User: The target is large ribosomal subunit protein mL53 from octopus, possibly one domain of it. Target sequence: MAVTPVHITKQVIKRLSKVNLRPVKRIAFTFNPFVGDVISLRECLFHLNSRKILGTNPKVTMKVDVKSNLCDPVMEVNYNDDTTTLYKTKNLTSLEIIDNFLQNLDSKAVVEESPILTKKSKKRH
The binder is a nanobody, numbered straight along its chain. Starting sequence: QVQLQESGGGLVAAGGSLRLSCAASGNSVSTLDVGWYRQAPGKERELVASIFSEGIIGYADSVKGRFTISRDNAKNTVYLAMASLKPEDTAVYYCAANLGFNPYSGPRYRGGRVYWGQGTQVTVSS

A model of the two together, with the target as the first chain:
Amino acid sequence: MAVTPVHITKQVIKRLSKVNLRPVKRIAFTFNPFVGDVISLRECLFHLNSRKILGTNPKVTMKVDVKSNLCDPVMEVNYNDDTTTLYKTKNLTSLEIIDNFLQNLDSKAVVEESPILTKKSKKRH
Amino acid sequence: QVQLQESGGGLVAAGGSLRLSCAASGNSVSTLDVGWYRQAPGKERELVASIFSEGIIGYADSVKGRFTISRDNAKNTVYLAMASLKPEDTAVYYCAANLGFNPYSGPRYRGGRVYWGQGTQVTVSS
């Protein structure tokens, strides 16, 4: 079964359907837009930069740095816990990048305290 | 096929502002990735700003916060508003374009065809 651009797009949309960016501080994309090895990065940027997904965290920043030279395209995610994940996207599909990103988000999810304690919430692992 | 014409360059004092225009023909500017490059004497061309066909905008670090790229689809024109100009911004500014990214419909042109304008001179005096 061949994987086409429409098929990849549908799979990325499906993966991102329940995404919550609350653990994310910043997502930065660094690339030369006029060379050929940026397709998977552009796919991630396109889908993550939607109003719906960005609306899950009004504080998140999305940064796009363009480069003139031959550089490896990079998607960098800075999390609120001060950890950073860097994706060298040249040889990864957008699905591979998004699957790893979602796994990291799940590991960093914050669980609020029980509703019975209505005055205060407390983060959990 | 795609033709690009820059305008709006000139001489300006440091701290001043200019707005460059890149008028496109042959394709709607909304189907293009468009970038502004500059080339100072003795230096390589450098990309300073891009507006992608889907509307996403990127900047080089050297101009971030001072330059603003925008697009007017009705006039088929991309603009570069330059503020707080410095002598080091002195260069010939070129508009460049290629066919835009479309994740829904098909293959993206892989890097082979970048269309260039003829350039417009910007000189920032101290």
Every structure and binding outcome discussed here is a computed estimate, and only experiments could confirm it.

User: The first candidate has two CDR3 mutations, Ala97 to Leu and Gly111 to Ala. Is it correct to say that it is predicted to outperform the running best, here the starting design?

Model: Incorrect; it is predicted to bind less well, so the starting design remains the running best. Ala97 only grazes the target's Phe34, and Leu97 loses even that. Position 111 has no lasting contact before or after. The contacts explain little, though the bulkier Leu may disturb the loop.

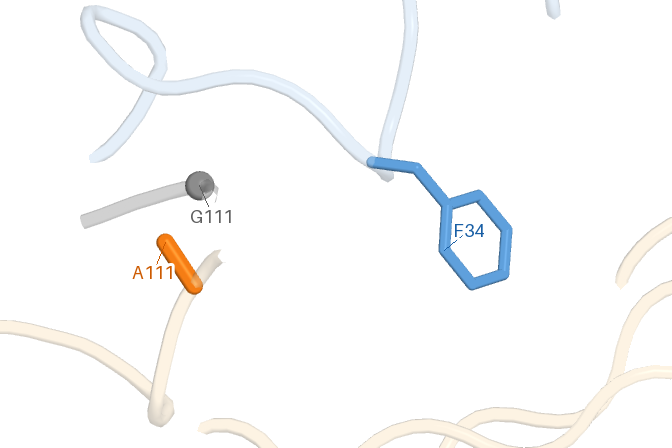
Gly111 to Ala, with the old side chain in gray, the new one in orange and the target's Phe34 in blue. Only one of the repeated predictions is pictured each time, with dashes for its possible hydrogen bonds; the description keeps to bonds found in a majority of the models.

User: Next, still from the starting design, Phe52 to Tyr in CDR2 with Asn98 to Phe in CDR3. Is predicted binding preserved?

Model: No, it is much reduced, and neither mutation is kept. In the running best, Phe52 rests against the target's Phe31, Pro33 and Arg42, and Asn98 against its Phe34. The candidate's modelled interface is too uncertain to say what Tyr52 or Phe98 touches. One possible reason is that Tyr brings a polar hydroxyl into a partly greasy site, but the pair can't be separated.

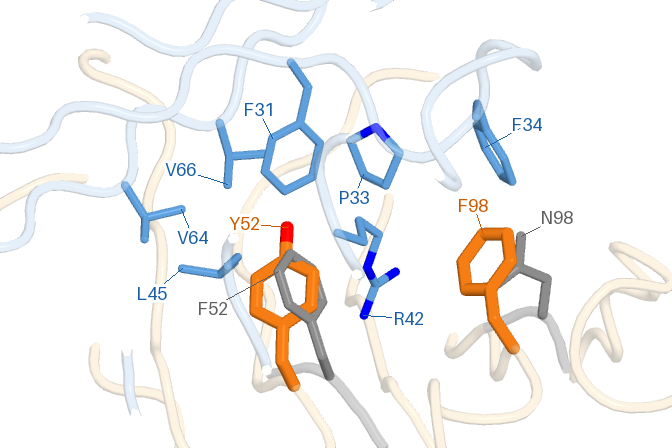
Phe52 to Tyr and Asn98 to Phe, near the target's Phe31, Pro33, Phe34, Arg42, Leu45, Val64 and Val66.

User: I only have budget for variants predicted to improve binding. Does Ser50 to Asp in CDR2 with Val114 to Ile in CDR3 qualify?

Model: It doesn't; predicted binding falls sharply, and the starting design still leads. Ser50 lightly touches the target's Pro33, Phe34 and Val66, while Val114 sits against Phe34. The new interface can't be modelled reliably enough to compare. A charged Asp probably suits those hydrophobic neighbors poorly, whereas Val to Ile is a mild change, but the two were made together.

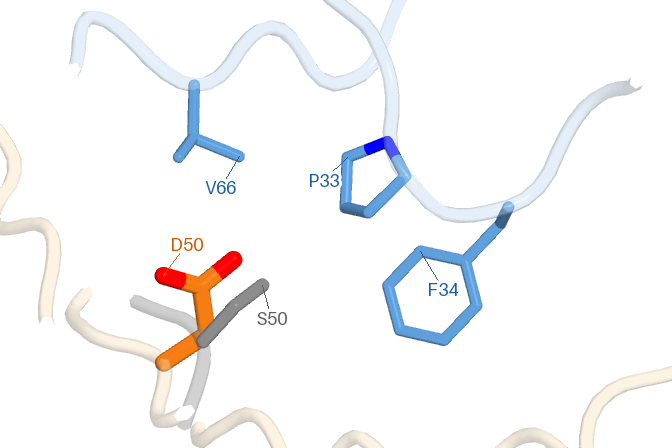
Ser50 to Asp, beside the target's Pro33, Phe34 and Val66.

User: Now two neighbors in CDR2, Gly58 to Leu and Tyr59 to Asp. Is this candidate predicted to outperform the running best?

Model: No, it is predicted to underperform, and the starting design stays in place. Leu58 does gain contacts with the target's Phe31, Val64 and Val66, where Gly58 only brushed the two valines. But Tyr59's backbone hydrogen bonds with Val64 and Val66 disappear, as does the salt bridge from the binder's Lys64 to the target's Asp65. Losing that backbone pairing probably costs more than the added greasy contact returns.

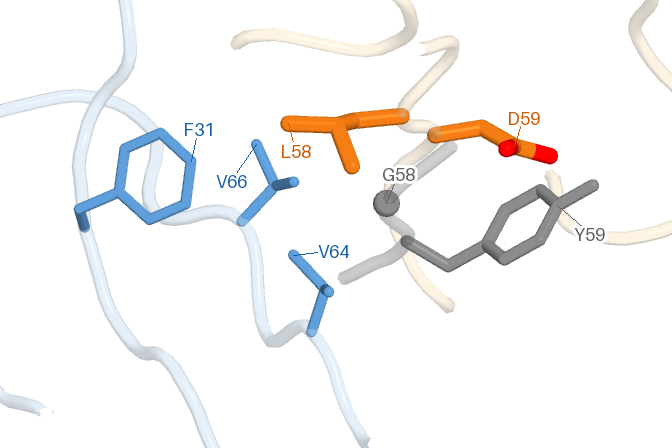
Gly58 to Leu and Tyr59 to Asp, with the target's Phe31, Val64 and Val66.

User: Staying in CDR2, take Glu54 to Asp with Ile57 to Thr. Is binding preserved in the predictions?

Model: Preserved and improved. This candidate becomes the running best, so Asp54 and Thr57 carry forward. Asp54 keeps both of Glu54's contacts, a salt bridge with the target's Arg42 and packing against its Phe46. Thr57 touches Val64 as lightly as Ile57 did. The only listed gain is the binder's Lys64 resting against the target's Lys63, so the contacts don't really explain the improvement.

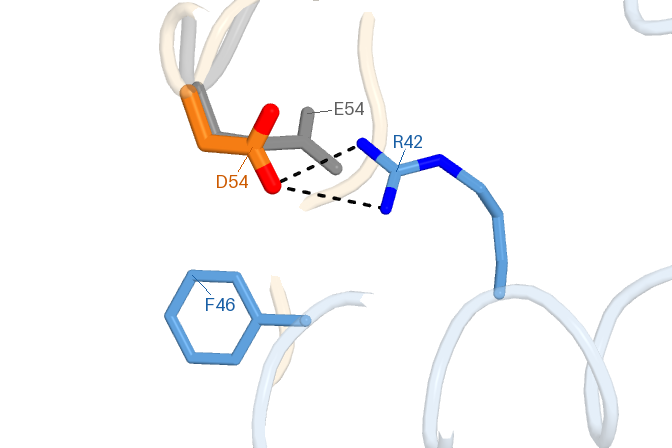
Glu54 to Asp, facing the target's Arg42 and Phe46.

User: From that new running best, does the CDR3 pair Tyr109 to Arg and Arg110 to Tyr qualify as a predicted improvement?

Model: It doesn't; predicted binding is flat, and the swap is not adopted. Tyr109 only skims the target's Pro33, Ile39 and Arg42, and Arg109 holds nothing steadily. Arg110 lightly meets Gly36 and Ile39, while Tyr110 lightly meets Val35 and Gly36. The binder's Arg108 now leans on Ile39. Exchanging one set of weak contacts for another plausibly changes little.

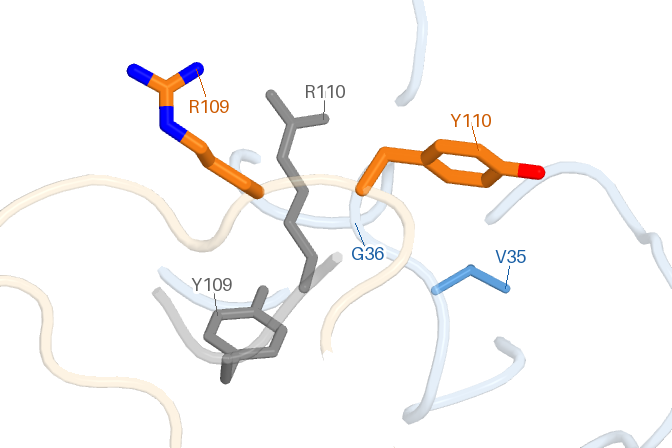
Tyr109 to Arg and Arg110 to Tyr, with the old binder laid onto the new pose near the target's Val35 and Gly36.

User: Back to CDR2, with Asp54 to Glu and Gly58 to Asn. Would it be correct to expect this to beat the running best?

Model: Incorrect; it is predicted to be far weaker, so Asp54 and Gly58 stay. Glu54 keeps the salt bridge with the target's Arg42 but loses Phe46. Asn58 settles against Val66. Elsewhere, the binder's Leu47 loses Pro33, Ile56 loses Asn49, and Tyr59 loses its backbone pairing with Val64. Asn58 may be too large and polar for this spot, though the data don't isolate it.

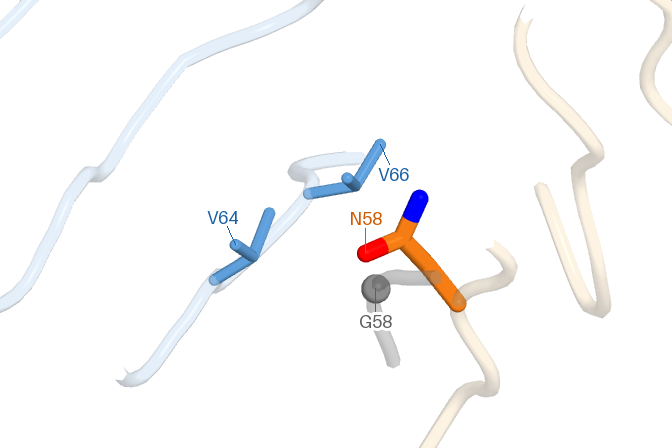
Gly58 to Asn, alongside the target's Val64 and Val66.

User: Two CDR3 mutations next, Asn98 to Arg and Phe101 to Tyr. Does predicted binding hold up?

Model: It holds up and improves. Arg98 and Tyr101 join Asp54 and Thr57 in the running best. Arg98 still lies against the target's Phe34, as Asn98 did. Tyr101 keeps Phe101's contacts with Arg42, Glu43 and Phe46 and adds Ile39. Tyr keeps the aromatic ring while adding polarity, which may suit this mixed surface, but neither mutation can claim the gain alone.

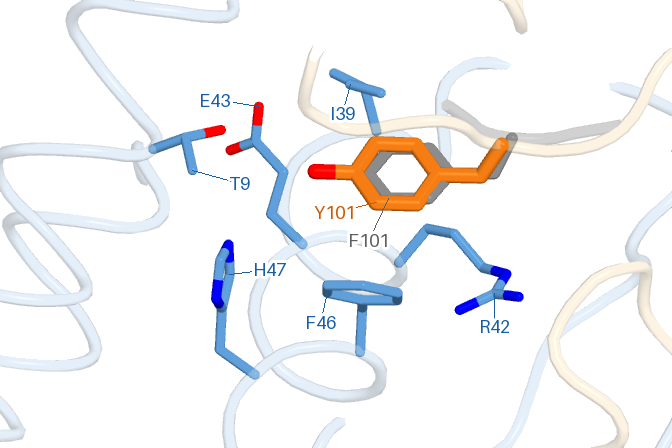
Phe101 to Tyr, among the target's Thr9, Ile39, Arg42, Glu43, Phe46 and His47.

User: If I can fund only predicted gains, should I fund Gly35 to Glu in CDR1 with Ser50 to Val in CDR2?

Model: No; predicted binding drops steeply, and the running best is unchanged. Glu35 presses on the target's Phe34, which Gly35 merely grazed. Val50 keeps a faint touch on Val66 but loses Pro33 and Phe34. The binder's Leu47 also lets go of Phe34 and Ser68, and Phe52 of Pro33. A new salt bridge from the binder's Asp61 to the target's Lys67 doesn't compensate. Glu's charge is probably a poor match for Phe34.

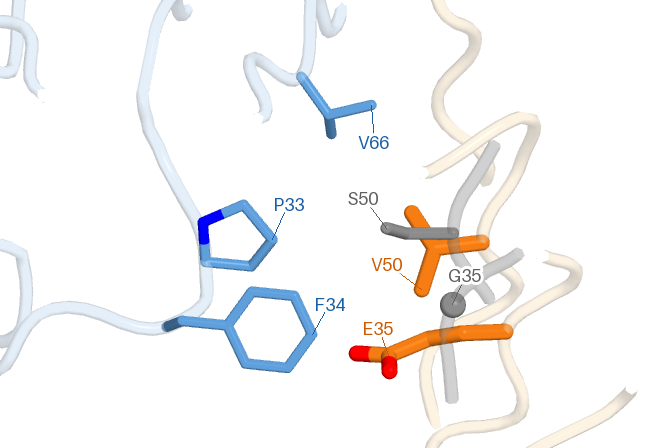
Gly35 to Glu and Ser50 to Val, near the target's Pro33, Phe34 and Val66.

User: Now Tyr59 to Lys in CDR2 and Tyr101 to Thr in CDR3. Is this predicted to outperform the running best?

Model: No, it is predicted to bind less well, so both tyrosines remain. Lys59 keeps the backbone pairing with the target's Val64 and Val66. Thr101, however, only brushes Arg42, giving up Ile39, Glu43 and Phe46. The binder's Lys64 loses its salt bridge to Asp65, and Pro103 its backbone hydrogen bond to Thr9. Thr is probably too small to replace the aromatic ring, although Lys59 may contribute to the loss.

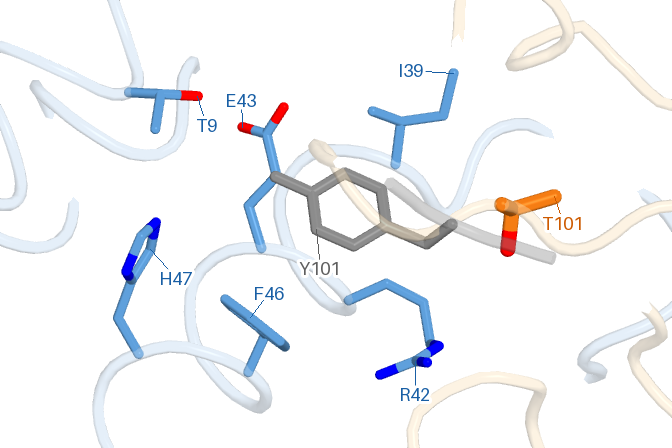
Tyr101 to Thr, with the target's Thr9, Ile39, Arg42, Glu43, Phe46 and His47.

User: Phe52 to Tyr comes up again, this time with Thr57 to Val, also in CDR2. Is predicted binding preserved?

Model: No, it is greatly reduced, and Phe52 and Thr57 are retained. Tyr52 still meets the target's Phe31, Pro33 and Val64 but loses Arg42. Val57 grazes Val64 just as Thr57 did. The salt bridge to Arg42 passes from the binder's Asp54 to its Asp33, and Tyr59 loses its backbone pairing with Val64. As before, Tyr's hydroxyl may fit poorly among hydrophobic neighbors.

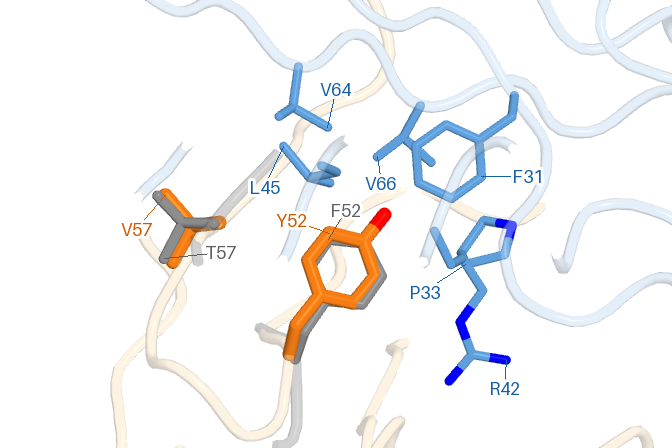
Phe52 to Tyr and Thr57 to Val, near the target's Phe31, Pro33, Arg42, Leu45, Val64 and Val66.

User: Does Asp54 to Glu with Ile56 to Met, both in CDR2, make the cut as a predicted improvement?

Model: It doesn't; predicted binding is about level, so the running best stands. Glu54 keeps Asp54's salt bridge with the target's Arg42 and its contact with Phe46. Met56 leaves Leu45 and Asn49 for Met62 and Val64, and the binder's Asp33 adds a salt bridge to Arg42. One flexible hydrophobic side chain seems able to stand in for another here.

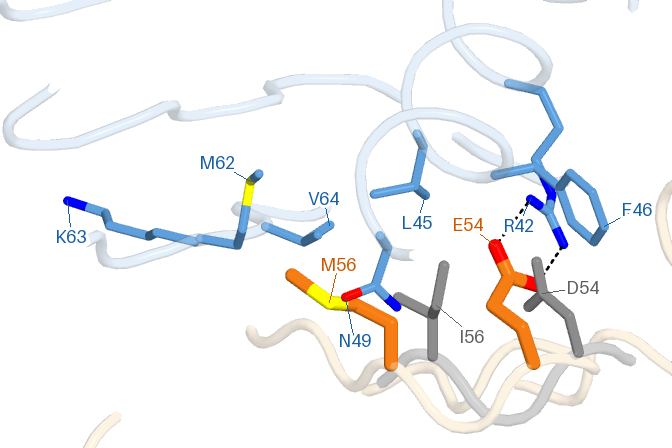
Asp54 to Glu and Ile56 to Met, with the target's Arg42, Leu45, Phe46, Asn49, Met62, Lys63 and Val64.

User: In CDR3, consider Gly106 to Glu with Pro107 to Glu. Is it correct to call this candidate a predicted improvement?

Model: Incorrect; performance is predicted to be on par, and neither Glu is carried forward. Gly106 brushes the target's Pro5 and Pro107 rests on it, while the new glutamates touch nothing steadily. In exchange, the binder's Arg108 forms a salt bridge with the target's Glu43, and Tyr109 reaches Ile39. Those gains may offset the lost contact with Pro5.

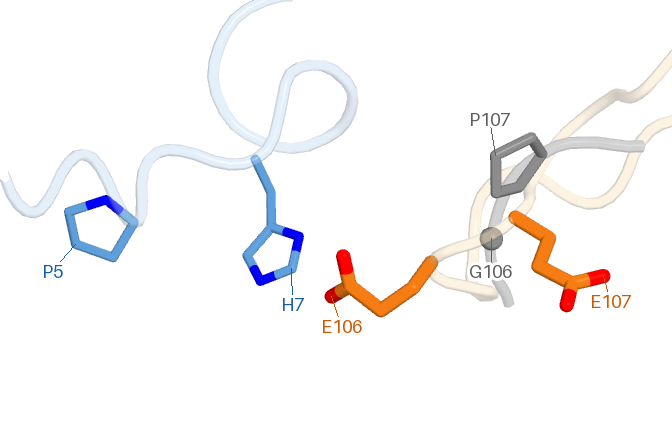
Gly106 to Glu and Pro107 to Glu, near the target's Pro5 and His7.

User: What about larger aromatics, Asp54 to Trp in CDR2 and Pro103 to Tyr in CDR3? Is predicted binding preserved?

Model: No, it is strongly reduced, so Asp54 and Pro103 remain. Trp54 lies on the target's Leu45 and Phe46 but gives up the salt bridge with Arg42. Tyr103 touches Ile13 and Phe46, losing Pro103's contact with Thr9 and its backbone hydrogen bond there. The binder's Arg98 also ends up near Arg42, like charge by like charge. Two bulky rings may simply be too much to accommodate.

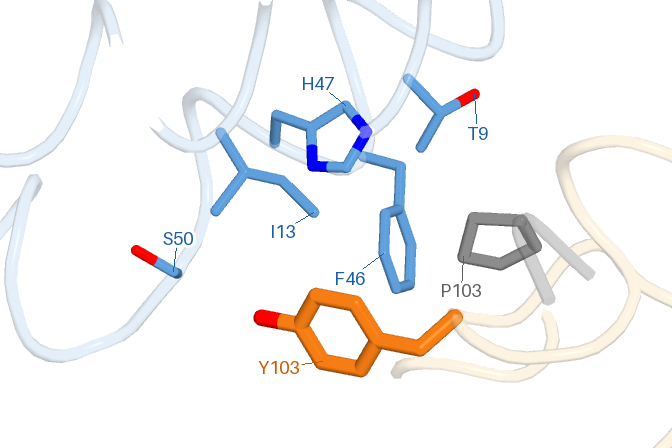
Pro103 to Tyr, among the target's Thr9, Ile13, Phe46, His47 and Ser50.

User: With money only for predicted gains, would you take Val34 to Arg in CDR1 plus Gly106 to Met in CDR3?

Model: No; predicted binding goes down, and the running best keeps Val34 and Gly106. Arg34 touches the target's Phe34 as faintly as Val34 did. Met106 trades a light touch on Pro5 for light touches on Ala2 and Thr4. These contacts don't account for the loss. Replacing a modest hydrophobic side chain with a long, charged one at position 34 might.

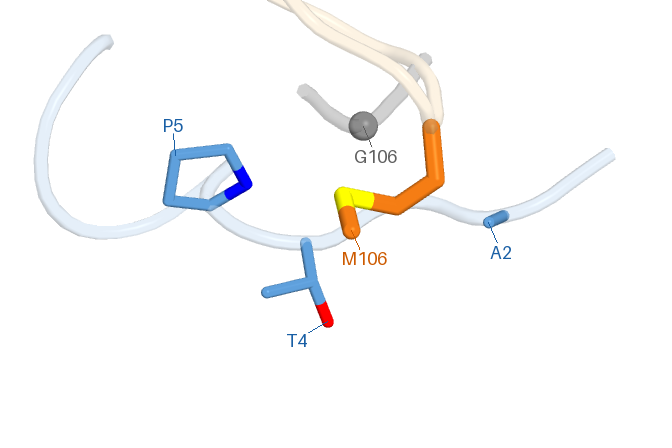
Gly106 to Met, beside the target's Ala2, Thr4 and Pro5.

User: One more pair, Asp54 to Asn in CDR2 and Gly112 to Phe in CDR3. Is this candidate predicted to outperform the running best?

Model: Correct; it is predicted to bind better and replaces the running best. Asn54 keeps the contact with the target's Phe46 but loses the salt bridge with Arg42, which the binder's Asp33 now makes. Phe112 rests on Gly36, where Gly112 touched nothing. There are costs: Ile56 loses Leu45, Tyr101 loses Arg42, and Pro103 loses its backbone hydrogen bond to Thr9. Phe112's added contact may help, but the mutations aren't separated.

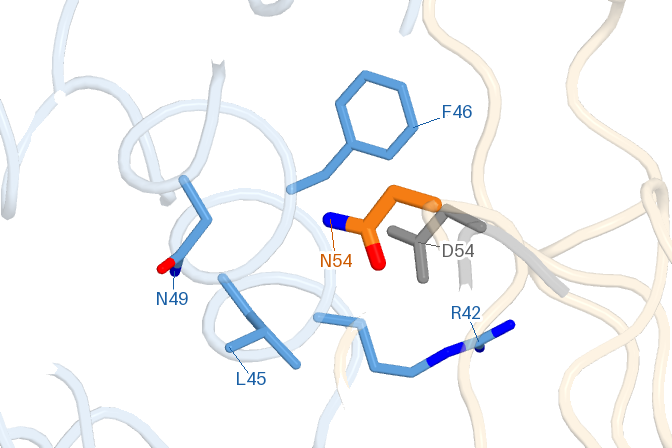
Asp54 to Asn, near the target's Arg42, Leu45, Phe46 and Asn49.

User: Which design finishes as the overall best?

Model: That last candidate, predicted to bind far better than the starting design. It carries Asn54, Thr57, Arg98, Tyr101 and Phe112. Final sequence: QVQLQESGGGLVAAGGSLRLSCAASGNSVSTLDVGWYRQAPGKERELVASIFSNGITGYADSVKGRFTISRDNAKNTVYLAMASLKPEDTAVYYCAARLGYNPYSGPRYRGFRVYWGQGTQVTVSS

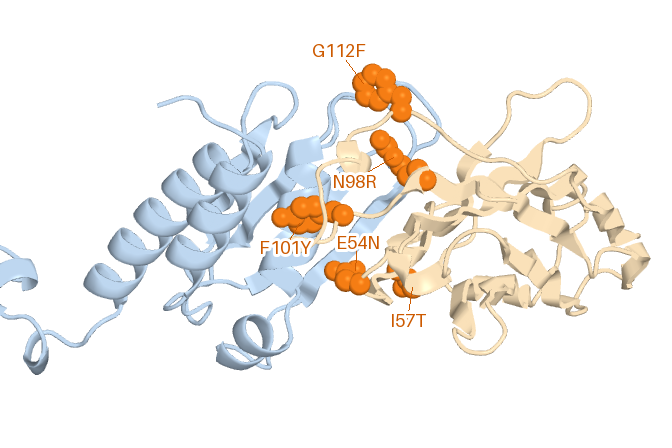
The whole final complex, with the target in pale blue, the binder in pale orange and the side chains that differ from the start as orange spheres.

User: So what does this target want from a binder?

Model: The predictions favor a hydrophobic core around the target's Phe34, built from the binder's Tyr37, Leu47 and Val114. Phe52 belongs beside it, against Phe31, Pro33, Leu45 and Val64. Both candidates with Tyr52 fall far behind, though each carries a second mutation. Position 50 seems best left as a small Ser, since Asp and Val both accompany large losses.

Along the target's Val64 and Val66, the backbone pairing at Tyr59 looks worth protecting. Gly58 is best left alone, as Leu and Asn both appear in weaker candidates, again alongside other changes.

The target's Arg42 wants a negative partner, but not necessarily at position 54. Asp33 fills that role in the final model, while Asn54 keeps contact with Phe46. Asp, Glu and Asn all occur at 54 in competitive designs; Trp appears only in a much weaker one.

In CDR3, position 101 favors an aromatic side chain, with Tyr in the best design and Thr in a weaker one. In the final model, Tyr101 hydrogen-bonds to the target's Thr9 and His47, Arg98 reaches the backbone of Pro33 and Val35, and Arg110 pairs with Glu43. Phe112 adds contact at Gly36. Pro103 is safer than Tyr there, and the loop near Pro5 offers little: Glu at 106 and 107 is neutral, while Met106 comes with a loss.

Above all, avoid placing charge against Phe34 or trading away the backbone pairing for extra bulk. Most of these mutations were tested in pairs, so single changes would be the clearest next check.